Side-chain swaps in a nanobody designed against a Methanobrevibacter redox-active disulfide protein

The target was a redox-active disulfide protein from Methanobrevibacter: MVYKVEVFTSPTCPHCPGAVRLVEKAKEELGDALDVTIYNTAEAEAMEIARKYHIMYVPTIIIDGEIKFQGAPSYDELMAELK

The starting nanobody, numbered sequentially along its chain, was: EVQLVESGGGLVQPGGSLRLSCAASGRTDSINNMAWFRQAPGQEREFVAGINWSGGNTLYADSVRGRFTNSRDNSKNTLYLQMNSLRAEDTAVYYCAALSVLPVPGENRYILEEYWGQGTLVTVSS

Modelled complex:
């Protein structure tokens, strides 16, 4: 089963690089089981994506179309959602 | 808080040009992104053009690429949309939007706040 992981970030948010690194580490461990996309609030699509999911915070991690984290999780918390 | 005021809408003929302005005031230092959206009657609001407020990078919807130019004047906190080669399908109310990203004290996240202007009507008709 492939998990679709979407990370919503901002270039001015100091917590966002950490969340991206955790998702990248998860991708290294789980390989083709993860499909990772990273969005940036500076990009044209970001406002549309934030509205689509009703995103209120960065970083936000969406797994299979559901918001799972609003803020940077621990690695253990992230992996628990990816089993 | 951020206040956005659009201006410059009007009636133009097909092939004509129009320049929209969006003046931002208030907590403009928190703005991360600004964008133009438009809404034609009976349609959903759609993205037109966006700009990274701090870095000046721009992006355009495919339907307007090559015809519209998004730009900013940081000394006036003003976003511009130069619209050239206008077509009937460009008729819409054009909205300026801002996305602010603000710290949340004591939390490992920042909050997003979305602001909208009142809109300015652009009519392209012969």
């Amino acid at each position: 089963m492939v998990y679709k992981v979407e990370v919503f970030t901002s270039p001015t948010c100091p917590h966002c690089p950490g969340a991206v690194r955790l998702v990248e580490k998860a991708k290294e461990e789980l390989g083709d089981a993860l499909d990772v996309t990273i969005y940036n609030t500076a990009e044209a699509e970001a406002m549309e994506i934030a509205r689509k999911y009703h995103i209120m915070y960065v970083p936000t991690i969406i797994i299979d179309g559901e918001i799972k984290f609003q803020g940077a999780p621990s690695y253990d918390e992230l992996m628990a959602e990816l089993k | 808080e951020v206040q956005l005021v659009e201006s410059g809408g009007g009636l133009v003929q097909p092939g004509g040009s129009l320049r929209l302005s969006c003046a931002a005031s208030g907590r403009t230092d928190s703005i991360n992104n600004m964008a133009w959206f438009r809404q034609a009657p009976g349609q959903e609001r759609e993205f037109v053009a966006g700009i990274n407020w701090s870095g000046g990078n721009t992006l355009y919807a495919d339907s307007v690429r090559g015809r519209f130019t998004n730009s900013r004047d940081n000394s006036k906190n003003t976003l511009y949309l130069q619209m050239n080669s206008l077509r009937a399908e460009d008729t819409a109310v054009y909205y300026c939007a801002a996305l602010s990203v603000l710290p949340v004290p004591g939390e490992n996240r920042y909050i997003l706040e979305e602001y909208w202007g009142q809109g300015t009507l652009v009519t392209v008709s012969s």

All structures and effects on binding described here were computed, not measured.

(1) The nanobody swaps L99P, R109A and I111T together lowered predicted affinity sharply. Originally, L99 had rested on target T41 and M47, R109 and I111 had both touched target Y57, and R109 had hydrogen-bonded to the target Q70 backbone. The mutant could not be placed reliably, and no single swap could be blamed.

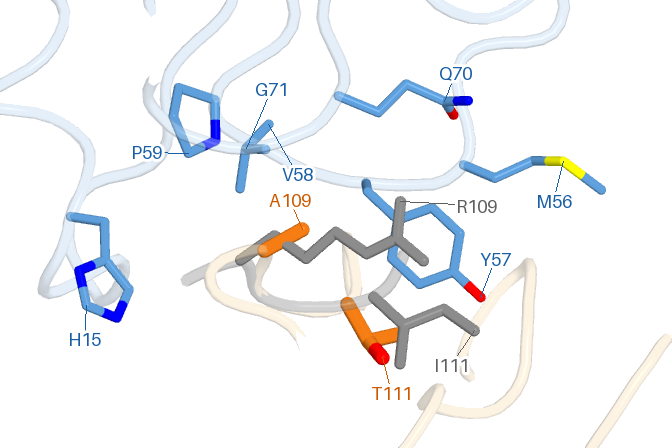
R109A and I111T near target Y57, Q70 and G71, with old side chains gray, new ones orange and target residues blue. Each close-up shows one of several predicted models, with close polar atoms joined by dashes; the text goes by what most predictions agree on, which may be fewer bonds.

(2) N32S, L59M and Y110K, also made in the starting design, were strongly disfavored by the calculation. N32 had hydrogen-bonded to target S10 and T41, L59 had covered target A44 and E45, and Y110 had lain against target C13, P14 and H15. No dependable binding arrangement emerged, leaving the individual effects unresolved.

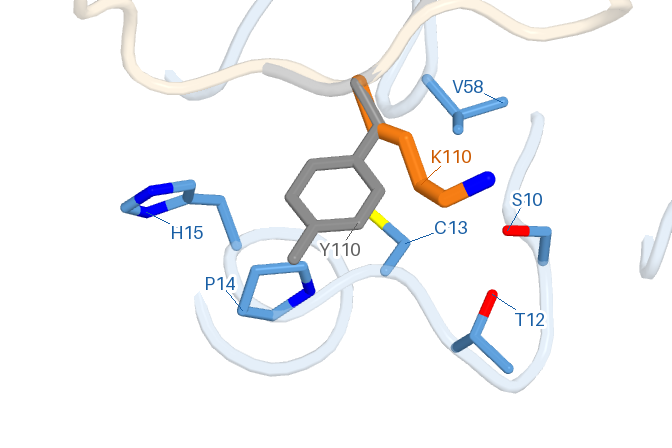
Y110K beside target C13, P14, H15 and V58.

(3) Combining A35I, R109P and Y110F lowered predicted affinity. I35 reached target M47, but P109 lost the hydrogen bond to target Q70, and F110 lost target C13 and H15. Framework contacts with target M47 and E48 also disappeared, so the losses probably outweighed the gains.

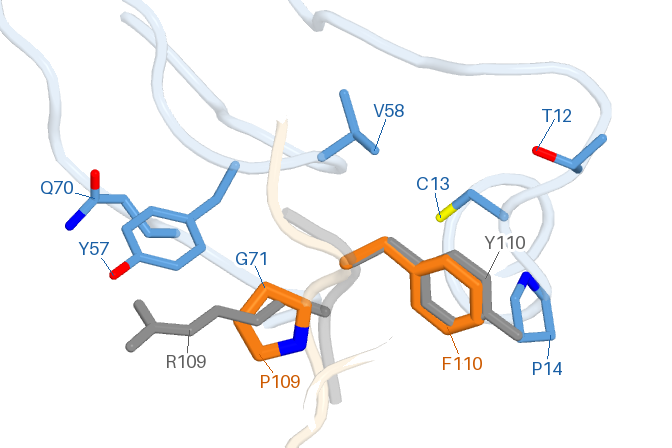
Y110F and R109P with target C13, P14, Y57 and Q70.

(4) N32L raised predicted affinity, and this mutant became the working design. The CDR1 residue traded hydrogen bonds to target S10 and T41 for packing across S10, P11, T41 and A42. These target loops apparently suited a nonpolar side chain, which costs less to remove from water than an amide.

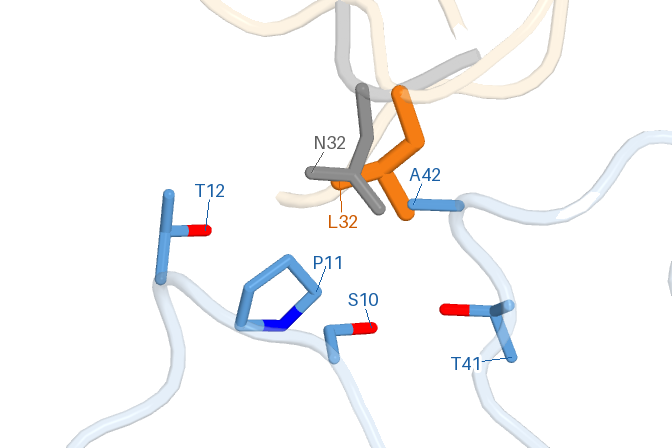
N32L beside target S10, P11, T41 and A42.

(5) G50Y was expected to hurt binding and was not kept. The CDR2 glycine had only grazed target A44, whereas tyrosine touched target A42 and hydrogen-bonded to its backbone. Binder L32 lost target S10, suggesting that the added bulk disturbed the neighboring fit.

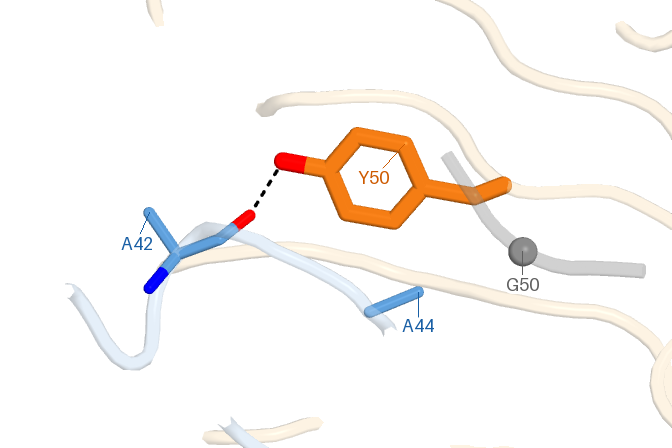
G50Y near target A42 and A44.

(6) I111Q left predicted affinity essentially unchanged, and isoleucine was retained. Both side chains lay against target Y57, so this CDR3 contact did not seem to require a strictly hydrophobic residue.

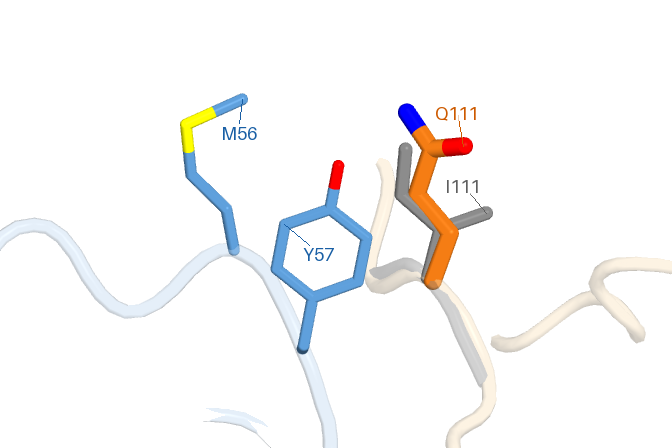
I111Q alongside target M56 and Y57.

(7) The calculation favored L32V, which entered the working design. Valine touched only T41 of the target residues that leucine had covered, while binder F37 gained target R51. A compact nonpolar residue may have let the nanobody settle better, although its own contacts did not explain the improvement.

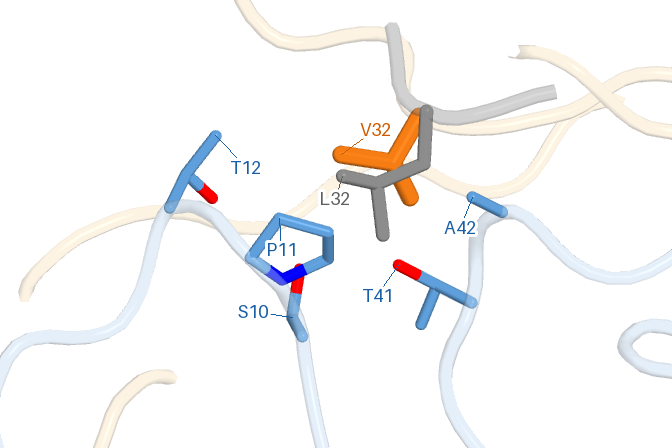
L32V with target S10, P11, T41 and A42.

(8) Predicted affinity was lower with I111R. Arginine preserved the contact with target Y57, leaving no obvious local cause. Among several shifts elsewhere, binder N33 lost a hydrogen bond to the target T41 backbone, while binder N52 gained one to that of A42.

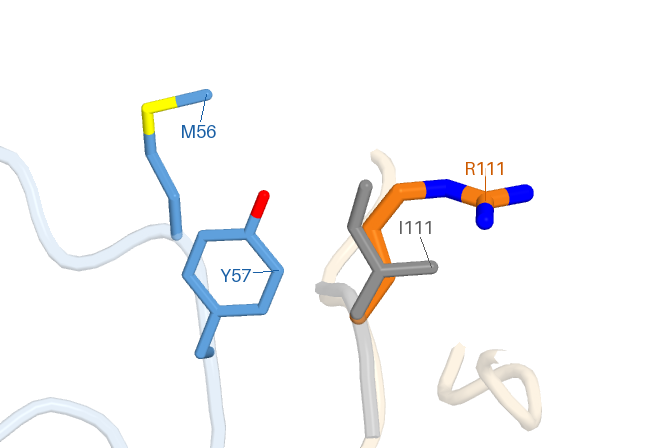
I111R beside target M56 and Y57.

(9) L59V was disfavored by the calculation. Leucine in CDR2 had spanned A44 and E45 on a target helix, but valine reached only A44, suggesting that length mattered. The hydrogen bond from binder N33 to target T41 was also lost.

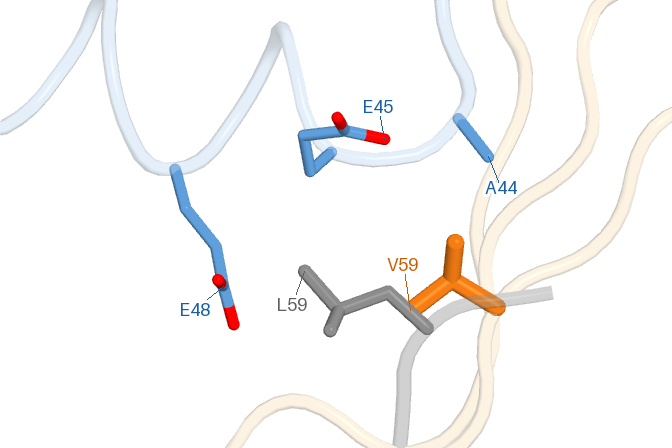
L59V near target A44, E45 and E48.

(10) I51F reduced predicted affinity. At this CDR2 position, both residues merely brushed the target around A42 and A44. The contacts did not account for the decline, which might have reflected altered packing within the nanobody.

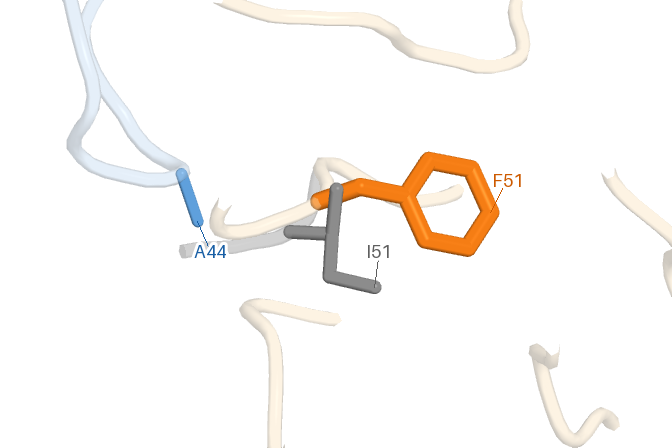
I51F with target A44.

(11) G50L was expected to hurt binding, so glycine stayed. Leucine pressed against target A44, but binder F47 shifted from target E48 to A44, and binder L59 lost target E45. As with tyrosine, filling this space appeared to displace nearby contacts.

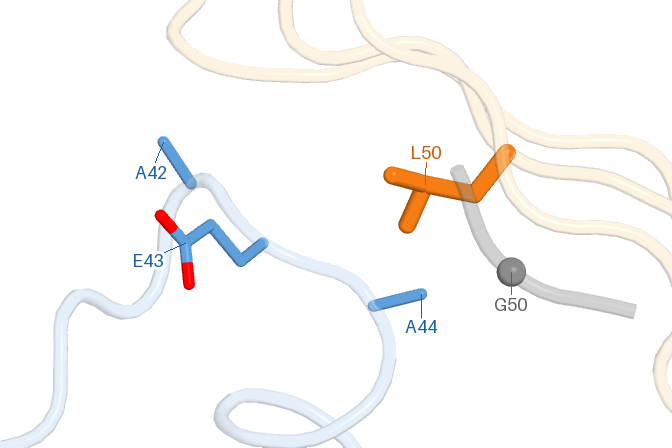
G50L beside target A42, E43 and A44.

(12) N33A, N57R and E114F together gave higher predicted affinity and were all carried into the working design. A33 packed against target A42, replacing hydrogen bonds to the backbone of target T41 and E43. N57 had scarcely reached the target, whereas R57 formed a salt bridge with its E43. F114 exchanged a salt bridge to target R51 for packing against M47 and R51, whose long side chains can support an aromatic ring. The contribution of each swap was not isolated.

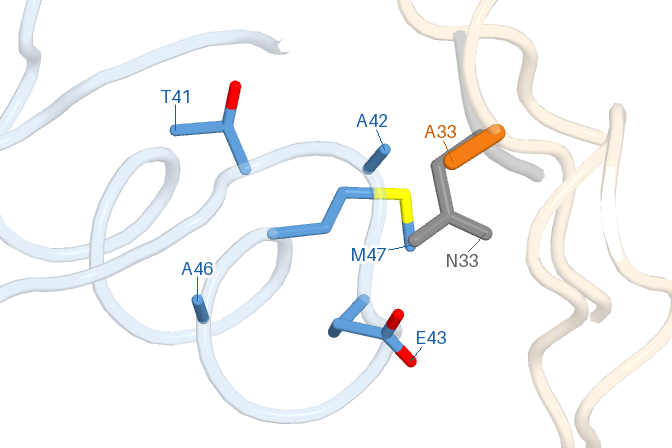
N33A among target T41, A42, E43 and M47.

(13) I111R, made in this new background, had no appreciable effect on predicted affinity and was not adopted. Contact with target Y57 persisted, while binder L112 lost target T41. Comparison with mutant 8 suggested that the cost of arginine depended on the surrounding sequence.

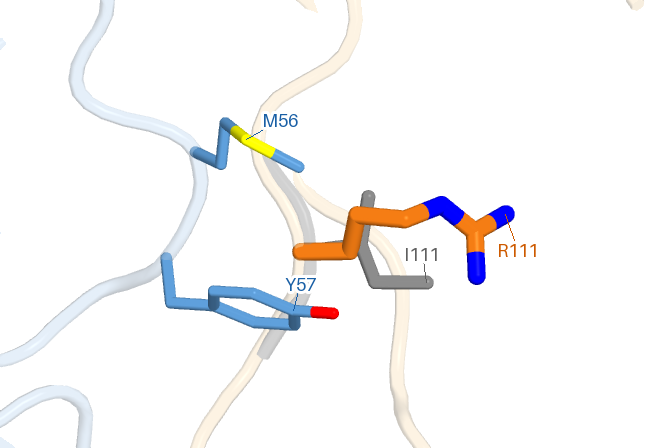
I111R with target M56 and Y57.

(14) N108P was about neutral in the calculation, and asparagine remained. Proline gave up packing against target G71 and a side-chain hydrogen bond to target A72, but kept the main-chain bond to A72. The backbone therefore seemed more important here than the side chain.

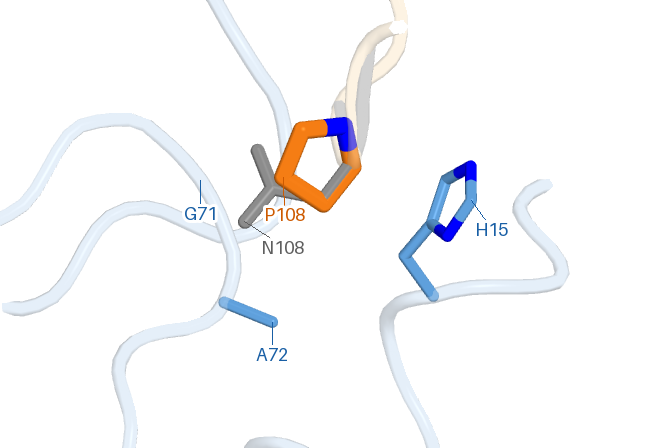
N108P near target H15, G71 and A72.

(15) With Y110P, predicted affinity fell steeply. Proline retained contact with target C13 and P14 and the backbone bond to target V58, but lost target H15. Nearby, binder E107 and N108 lost their backbone hydrogen bonds to target H15 and A72, respectively. Removing the aromatic ring and constraining the chain probably unsettled this stretch of CDR3.

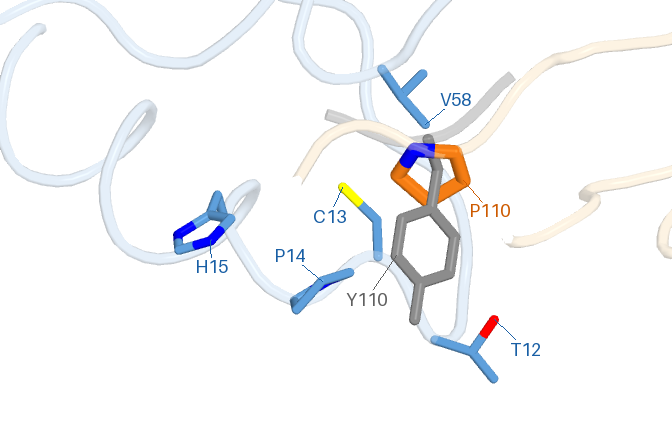
Y110P beside target C13, P14, H15 and V58.

(16) The calculation strongly disfavored L112N. Leucine had packed against target T41 and M56. Asparagine kept the backbone bond to M56, touched target Y57 and V58, and added hydrogen bonds to T41 and the target I55 backbone. These apparently could not replace hydrophobic packing, and binder F37 and L99 also lost target E48 and M47, respectively.

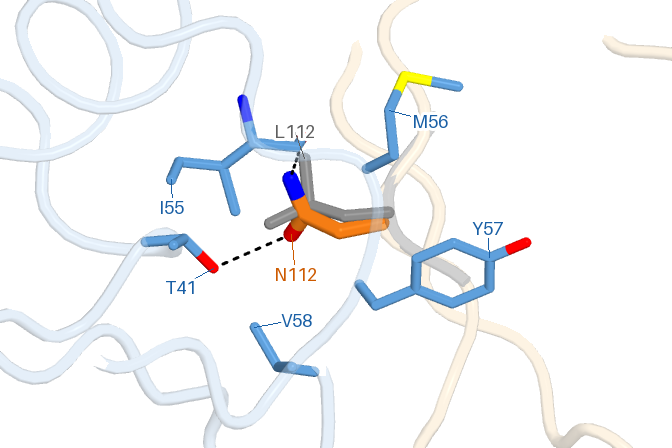
L112N among target T41, I55, M56, Y57 and V58.

(17) The mutant carrying R57K, N108S and Y110E had lower predicted affinity. Despite its positive charge, K57 did not maintain the salt bridge to target E43. S108 touched target H15 instead of G71 and kept only the main-chain bond to target A72. E110 lost H15 and placed a charge beside the largely nonpolar target C13 and P14. Any of these changes could have contributed.

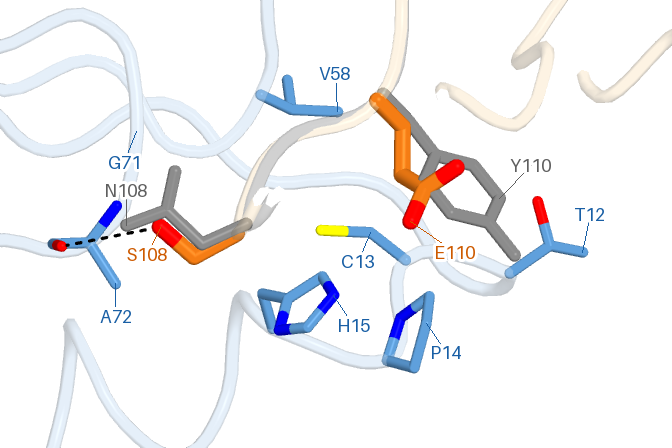
Y110E and N108S with target C13, P14, H15 and A72.

(18) V32Q, G50F and L112S were together expected to hurt binding severely. Q32 left target A42 and hydrogen-bonded to target S10 and T41, much as the original asparagine had. F50 added bulk against target A42, E43, A44 and M47, while binder A33, N52 and L59 lost interactions in that region. S112 kept its backbone bond but traded packing against target T41 and M56 for Y57. Each swap ran against an earlier trend, although their effects could not be separated.

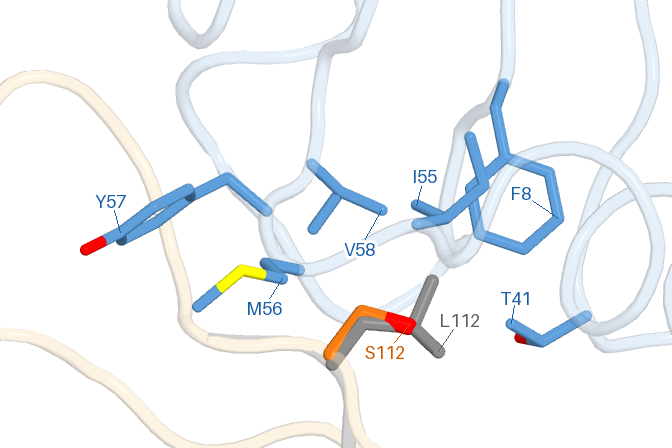
L112S near target T41, I55, M56 and Y57.

The best design was mutant 12, which carried N32V, N33A, N57R and E114F relative to the starting nanobody and had far higher predicted affinity: EVQLVESGGGLVQPGGSLRLSCAASGRTDSIVAMAWFRQAPGQEREFVAGINWSGGRTLYADSVRGRFTNSRDNSKNTLYLQMNSLRAEDTAVYYCAALSVLPVPGENRYILEFYWGQGTLVTVSS

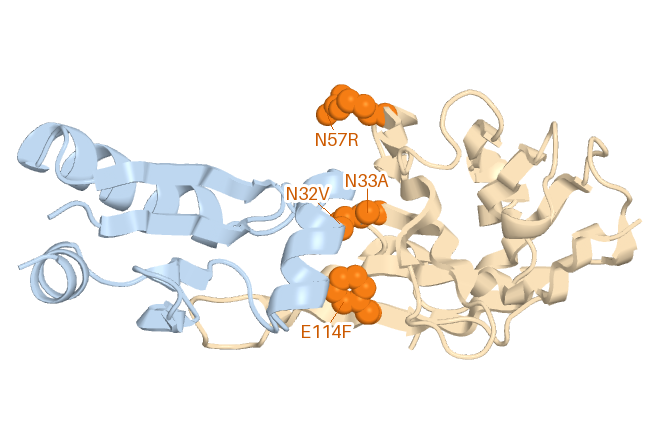
The final complex, with the target pale blue, the binder pale orange and side chains that differ from the start shown as orange spheres.

Overall, the predictions favored a binder whose CDR3 paired backbone to backbone with the target, joining binder positions 108, 110 and 112 to target A72, V58 and M56. They preferred tyrosine at 110, against target C13, P14 and H15, and hydrophobic leucine at 112, against target T41 and M56. Binder position 108 tolerated proline and 111 tolerated glutamine, without benefit.

Elsewhere in the binder, the calculation favored a compact nonpolar residue at 32, glycine at 50, isoleucine over phenylalanine at 51, and the reach of leucine at 59. Alanine at 33, arginine at 57 facing target E43, and phenylalanine at 114 over target M47 and R51 were favored as a set. The main changes to avoid, by these predictions, were proline at 110, a polar residue at 112 and bulk at 50. At the latter two positions, even new hydrogen bonds came with lower predicted affinity.